# Mutating a minibinder against a Mucorales arrestin-like protein

The target is an arrestin-like N-terminal domain-containing protein from Mucorales.

Target sequence: MALPLASVDVLELSNVLGSTKELFFDLHVKGRNGNLWSLQVQEAALSVFASSQYVPTSTLSDNETLPFPSANPLEFLGTVYQLDEPLIFPPAHFFHPRTHEAISQVQIKNPGKTKNDMSGNERWSYLIRYPYELTVRGVLKYQVLPFPFHTQVHSARVCHVSRIDPATGEISNAIEQTTCDDGIDAIM

Starting binder: MIEEREYPRGSIIIDGDRATFSYYDPDDDFDGDDGPVVFQVLRNPTPRHLRFMEEIIRDAERRAARR

Here is the predicted structure of the unmutated complex.
């Protein structure tokens, strides 16, 4: 009996390293595997976005964090089709499958660059100097059945928003962002 | 124990299971020699994290040398 992963979610991002040329971070994913064999998740279709309330021209003012709820457009950084290492969810232990946390890495080269447009990359280069948020949303893909039945690809929808403060190096989960709502992209 | 790696445009400080990474981006230099520092803290860094941090610093050094 083959069961899809249950309760799949991104718990947090960590170890965010950003430069004008690359974005690299750890993705923490939970899941519960009810099967008697391990499941591996490495394929994906994750879109990564950045946003910030700060102006790129420099703001050293601590008092400029009281904005009205105006939209701050999401800057598309790129799509991730494969995680750096497989997420491994161990088989159920005896009588009860347990939720397990697995970690892999995501890398995006030239974040914000599109085919004929470097403006997103330029905005990204300013964003990383100030507090910003990363939104990761999309699907993680995996097969549940062993080798002979490889045509059944399962997807798990995930979405997560983290705040990054480059001045302190702190990373935390964003509380109120709506960028993870289905059908609502960058409305706020 | 604390391990410190110093570079002309940045540093990596490894303290147990934490790494503190900082570098100066030469393209952000507004006044004098010390433009804004990009500061990032890693937990349980892998060798790949360390290599990536060093590459960021080396890229900043290369960009500074072209000015």
């Amino acid at each position: 009996m083959a069961l899809p992963l249950a309760s799949v979610d991104v718990l947090e991002l960590s170890n965010v390293l950003g430069s004008t040329k690359e974005l690299f971070f750890d993705l923490h994913v939970k899941g519960r595997n009810g099967n008697l064999w391990s499941l591996q998740v490495q394929e994906a279709a994750l879109s990564v976005f950045a946003s910030s309330q700060y102006v790129p021209t420099s703001t050293l003012s601590d008092n400029e964090t009281l904005p009205f709820p105006s939209a701050n457009p999401l800057e598309f950084l790129g799509t991730v089709y494969q995680l750096d290492e497989p997420l491994i969810f161990p088989p159920a232990h005896f009588f009860h499958p347990r939720t397990h946390e697995a970690i892999s890495q995501v890398q995006i080269k030239n974040p914000g660059k599109t085919k004929n447009d470097m403006s997103g990359n330029e905005r990204w280069s300013y964003l990383i100097r100030y507090p910003y948020e990363l939104t990761v949303r999309g699907v993680l893909k995996y097969q549940v059945l062993p080798f002979p039945f490889h045509t059944q690809v399962h997807s798990a929808r995930v979405c997560h928003v983290s705040r990054i403060d480059p001045a302190t190096g702190e990373i935390s989960n964003a509380i109120e962002q709506t960028t993870c709502d289905d059908g609502i992209d960058a409305i706020m | 124990m604390i391990e410190e790696r110093e570079y002309p445009r940045g540093s990596i400080i490894i303290d147990g299971d934490r790494a503190t990474f900082s570098y100066y981006d030469p393209d952000d230099d507004f006044d004098g020699d010390d433009g804004p520092v990009v500061f990032q803290v890693l937990r349980n860094p892998t060798p790949r994290h360390l290599r990536f941090m060093e590459e960021i610093i080396r890229d900043a050094e290369r960009r500074a040398a072209r000015r």

All structures and binding outcomes here come from computation rather than experiment.

## F30Y

Once F30Y is in the sequence, predicted affinity is essentially unchanged. F30 sits in a binder loop and only grazes target R129, and the tyrosine makes no lasting contact with the target. Its added hydroxyl apparently finds no partner, and the starting design remains the current lead.

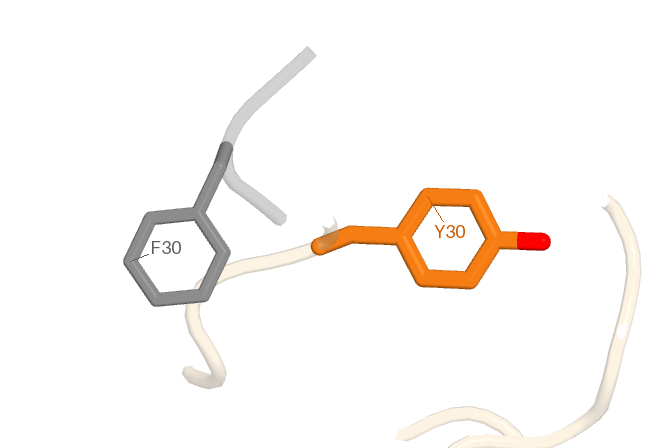
F30Y, with the old binder laid onto the new pose and no target residue near enough to draw; close-ups show old side chains in gray, new ones in orange and target residues in blue. Only one of the repeated predictions is pictured each time, with dashes for its possible hydrogen bonds; the discussion ignores those that don't recur across predictions.

## V41Q and R48F

In the V41Q/R48F mutant, predicted recognition of the target is poorer than in the current lead. V41, on the binder's fourth strand, rests against target G169. R48, on the binder's helix, lies against target F24, forms a salt bridge with target D84 and hydrogen-bonds to target Q107.

The mutant cannot be placed reliably on the target, so its contacts are unknown. Phenylalanine cannot replace arginine's charge, and glutamine is longer and more polar than valine, so either could be responsible. Neither is kept.

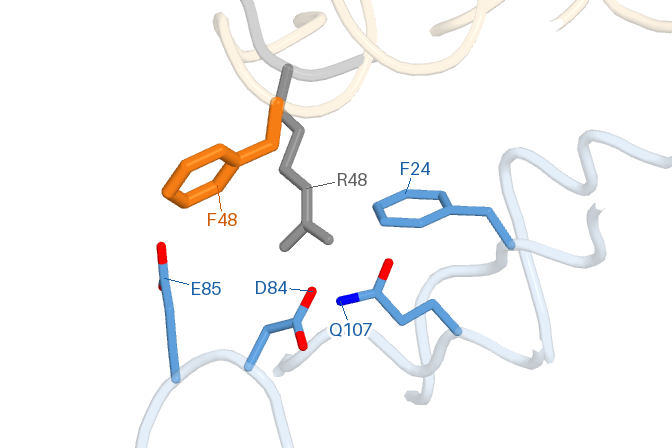
R48F, with target F24, D84, E85 and Q107.

## R48K and H49D

The modelled interaction of the R48K/H49D mutant gains greatly in strength over the current lead. K48 preserves the salt bridge with target D84, but leaves target F24 and hydrogen-bonds to target Q105 instead of Q107. Next door on the helix, H49 touched target F24 and hydrogen-bonded to target D26, whereas D49 hydrogen-bonds to target N15. A carboxylate is a good acceptor for an asparagine amide.

Contacts shift elsewhere too. Binder R18 reaches the backbone of target T168, and binder R43 settles against target G169 and E170, while binder L42 leaves target L17 and binder F52 leaves target E22. This suggests that the binder seats itself differently, though the mutant alone cannot say which mutation matters. Both enter the current lead.

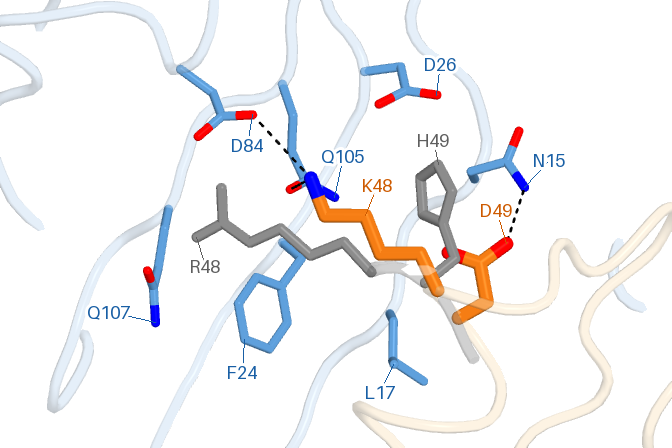
R48K and H49D, with target N15, L17, F24, D26, D84, Q105 and Q107.

## Y23H and K48A

Here's what Y23H and K48A do to this binder: they sharply lower its predicted affinity. Y23, on the third strand, lies against target S19 and hydrogen-bonds to both the backbone and side chain of target T20. The shorter histidine retains only the S19 contact. Alanine at 48, small and uncharged, gives up the bonds to target D84 and Q105.

Polar contacts disappear at separate sites, so the cost cannot be pinned on one mutation. The lead keeps Y23 and K48.

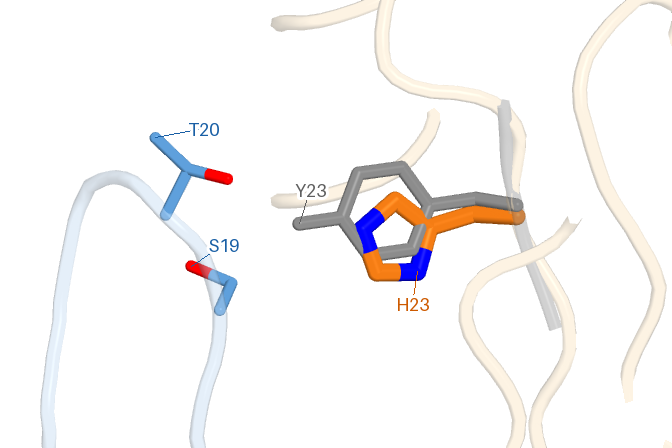
Y23H, with target S19 and T20.

## K48R

If K48R is tested, it is expected to come out ahead of the current lead. Arginine keeps lysine's salt bridge with target D84 and hydrogen bond to target Q105, and also packs against Q105. Its broad, flat guanidinium group probably offers more contact surface than lysine's amine.

This mutant becomes the current lead. Because it restores the original residue at 48, it differs from the start only by H49D, which can now be credited with the large predicted gain.

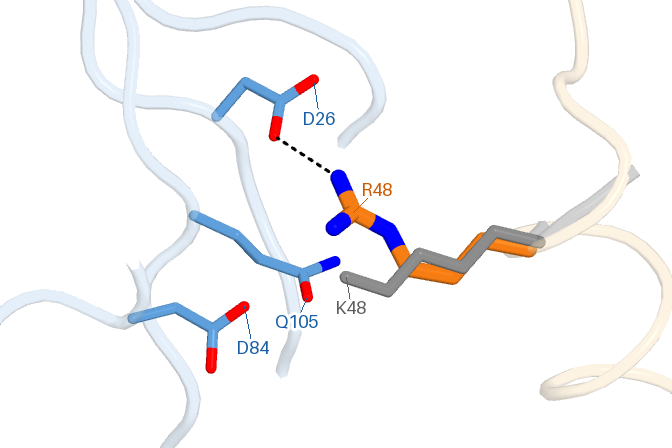
K48R, with target D26, D84 and Q105.

## D29P

With D29P in the sequence, computed affinity falls. Neither residue at this binder loop position touches the target consistently. However, the backbone of binder P36 loses its hydrogen bond to target R129, and binder R48 loses its bonds to target D84 and Q105. Proline restricts the backbone and may reshape the loop, although the link to the helix is unclear. D29 stays.

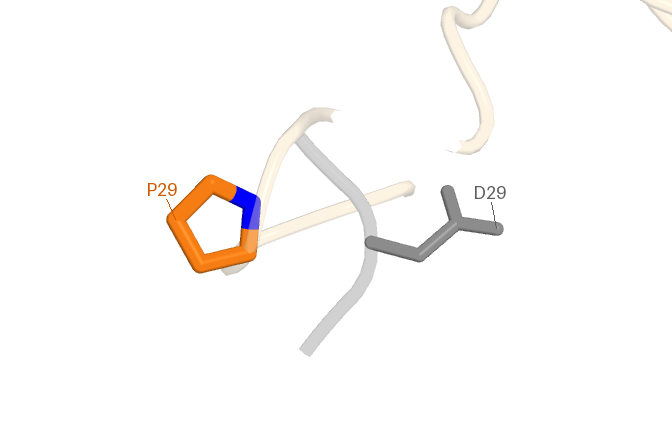
D29P, with the old binder laid onto the new pose and no target residue close enough to draw.

## V38I

In the V38I mutant, predicted recognition of the target about equals that of the current lead. V38, on the fourth strand, packs against I128 in a target helix, and isoleucine extends this contact to target R129. Both side chains are hydrophobic and beta-branched, which suits a strand, and the extra carbon seems to add little. The lead retains valine.

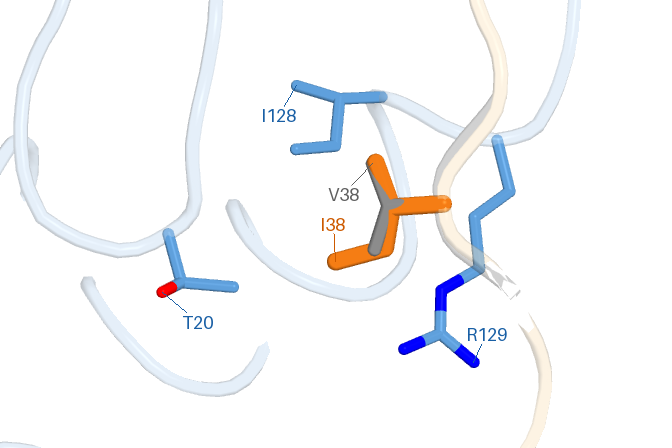
V38I, with target T20, I128 and R129.

## R62A

The R62A mutant's interaction is predicted to keep roughly the strength of the current lead. Position 62 lies late in the binder's helix, where neither arginine nor alanine holds a contact with the target. The charge appears dispensable for binding, but removing it brings no gain, and R62 remains.

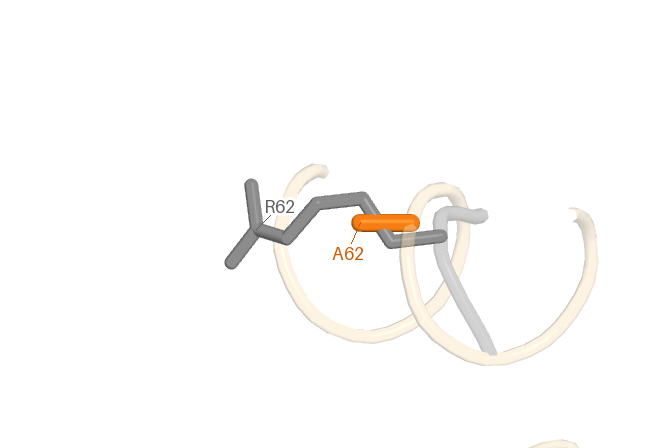
R62A, with no target residue near enough to be shown.

## F52Q

F52Q raises this binder's predicted affinity. F52, on the helix, packs against target F24 and Q105. Glutamine still touches F24 and adds a hydrogen bond to Q105. A plausible reading is that this partly polar patch suits an amide, which can both pack and bond, better than an aromatic ring.

The gain comes even though binder R48 loses its salt bridge with target D84 and its hydrogen bond to target Q105. It now pairs with target D26 and still rests against Q105. Q52 joins the current lead.

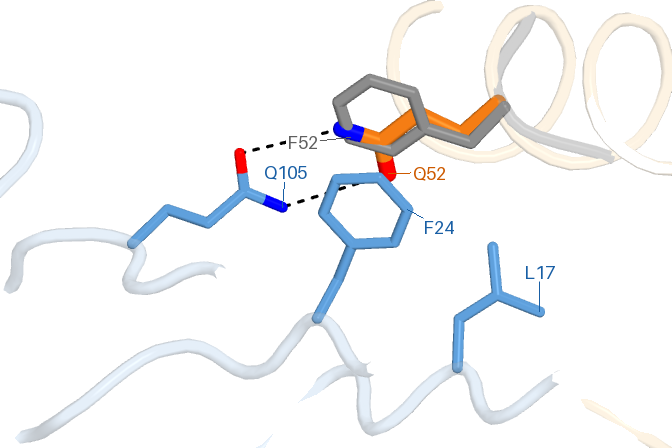
F52Q, with target L17, F24 and Q105.

## Q40F and N44S

If tested, the Q40F/N44S mutant is expected to finish far behind the current lead. Q40, on the fourth strand, hydrogen-bonds to the backbone of target V16 and G18 while packing against target L17 and P166. Phenylalanine preserves the packing but has no group to make those bonds. In the following loop, the backbone of N44 hydrogen-bonds to target N15, whereas S44 only brushes that residue.

Binder F21 also leaves target L17, and binder P36 and V37 lose their backbone bonds to target R129. The loss of hydrogen bonds along this edge probably matters, but the mutations cannot be judged separately. Both are dropped.

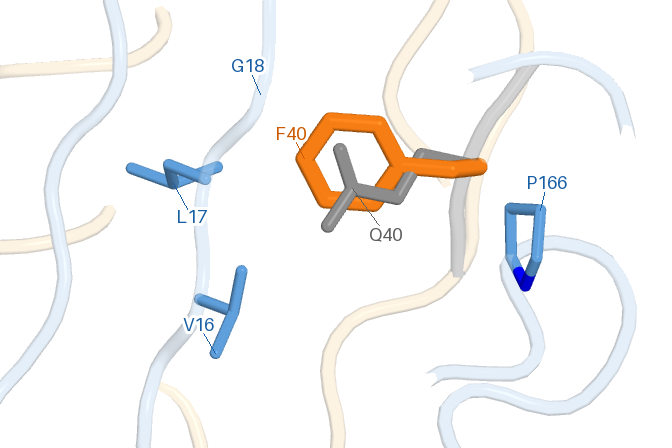
Q40F, with target V16, L17, G18 and P166.

## L42I

Once L42I is introduced, predicted affinity is lower. L42, on the fourth strand, rests against target N15, while isoleucine contacts target L17 instead. A hydrophobic partner might look preferable, but isoleucine branches nearer the backbone and may fit this spot less well. L42 is retained.

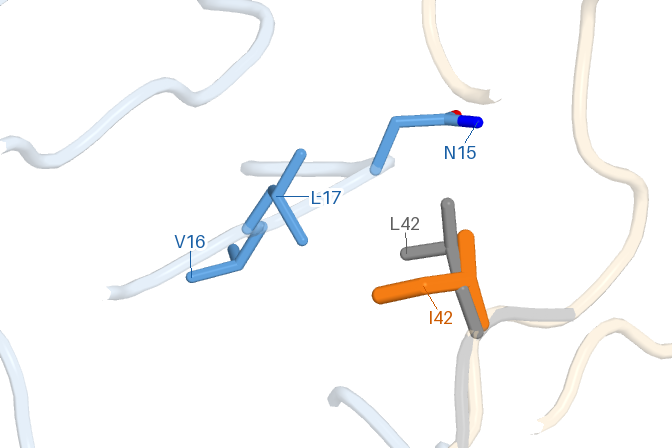
L42I, with target N15, V16 and L17.

## R48Y and D59Q

In the R48Y/D59Q mutant, modelled recognition of the target is much poorer than in the current lead. Tyrosine packs against target Q105 and hydrogen-bonds to it, but cannot reproduce arginine's salt bridge with target D26. Further along the helix, D59 only skims target K21, and Q59 likewise skims target E22.

Binder Q52 loses its bond to target Q105, binder V37 loses its backbone bond to target R129, and binder R63 moves away from the like charge of target K21. Tyrosine may displace Q52 as the partner of Q105, but D59Q could contribute too. Neither mutation is carried forward.

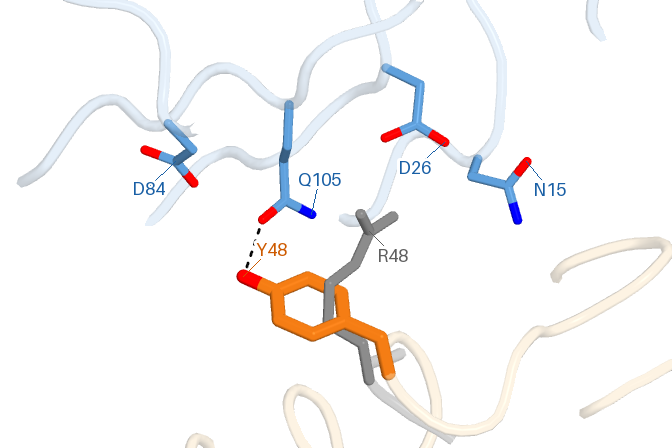
R48Y, with target N15, D26, D84 and Q105.

## P36S

The computed interaction of the P36S mutant loses strength against the current lead. P36, in the loop before the fourth strand, hydrogen-bonds to target R129 through its backbone. Serine also bonds to R129, so the contacts alone do not explain the drop. Proline's rigidity may help hold the loop in position, and it stays in the lead.

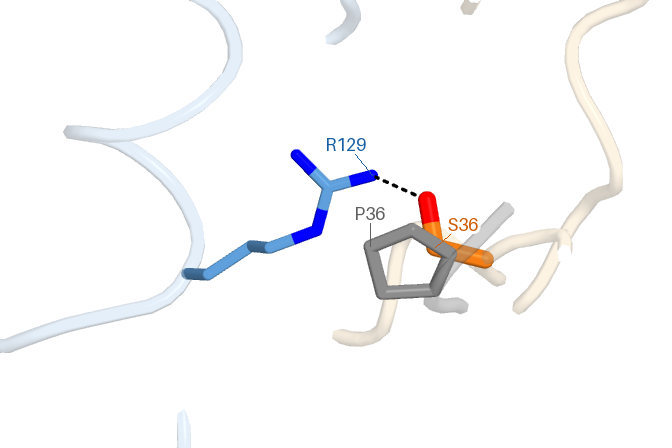
P36S, with target R129.

## Q40R and V41I

Together, Q40R and V41I lower predicted affinity substantially. In the current lead, Q40 bonds to the backbone of target V16 and G18. V41 makes a backbone-to-backbone hydrogen bond with target P166 and lies against target A167, T168 and G169.

No trustworthy bound structure emerges for the mutant, so any explanation is tentative. Both replacements are larger, one adds a charge, and either might disturb a strand that lies so close to the target. The lead is unchanged.

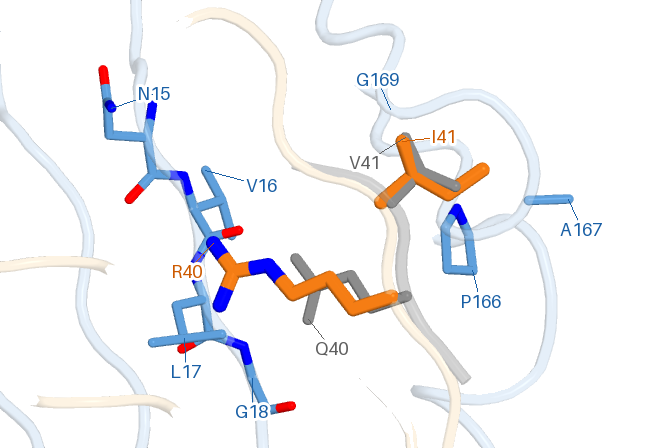
Q40R and V41I, with the mutant laid onto the earlier design's pose, beside target N15, V16, L17, G18, P166, A167 and G169.

## V38I with Q52 in place

If V38I is tested on the lead that carries Q52, it is expected to come out about level. As before, isoleucine keeps valine's contact with target I128 and also reaches target R129. An added contact need not improve a design, and V38 stays.

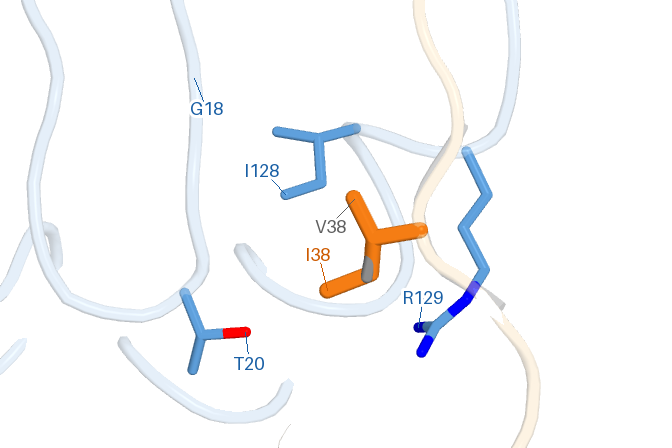
V38I, with target G18, T20, I128 and R129.

## The resulting design

The best design carries H49D and F52Q. It is predicted to bind far better than the start, and its interface is modelled with confidence.

Final binder: MIEEREYPRGSIIIDGDRATFSYYDPDDDFDGDDGPVVFQVLRNPTPRDLRQMEEIIRDAERRAARR

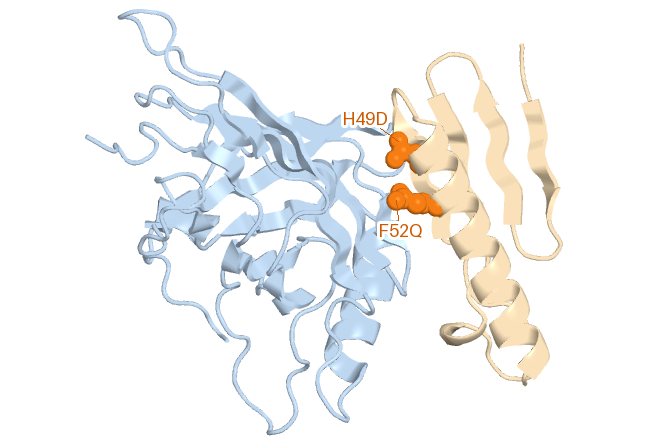
The whole final complex, with the target in pale blue, the binder in pale orange and side chains that differ from the start as orange spheres.

## What this target wants from a binder

On the binder's helix, the predictions favor polar residues with specific partners: aspartate at 49 for target N15, and glutamine at 52 for target F24 and Q105. At 48, near target D26 and D84, arginine is preferred to lysine. Every mutant with a neutral residue there is predicted to bind worse, although each carries a second mutation.

Along the fourth strand, the models favor Q40 bonding to the backbone of target V16 and G18, a compact V41 against target residues 166 to 169, and leucine over isoleucine at 42. Binder Y23 reaches target T20, and binder N44 reaches target N15. The evidence for 23, 40, 41 and 44 comes from double mutants, so treat it with caution. Hydrophobic binder residues F21, M53 and I56 cover target L17, but their alternatives are untested.

The predictions also favor leaving the loop near target R129 intact, avoiding proline at binder position 29 and keeping it at 36. Binder positions 30, 38 and 62 tolerate the substitutions tried, with no predicted benefit.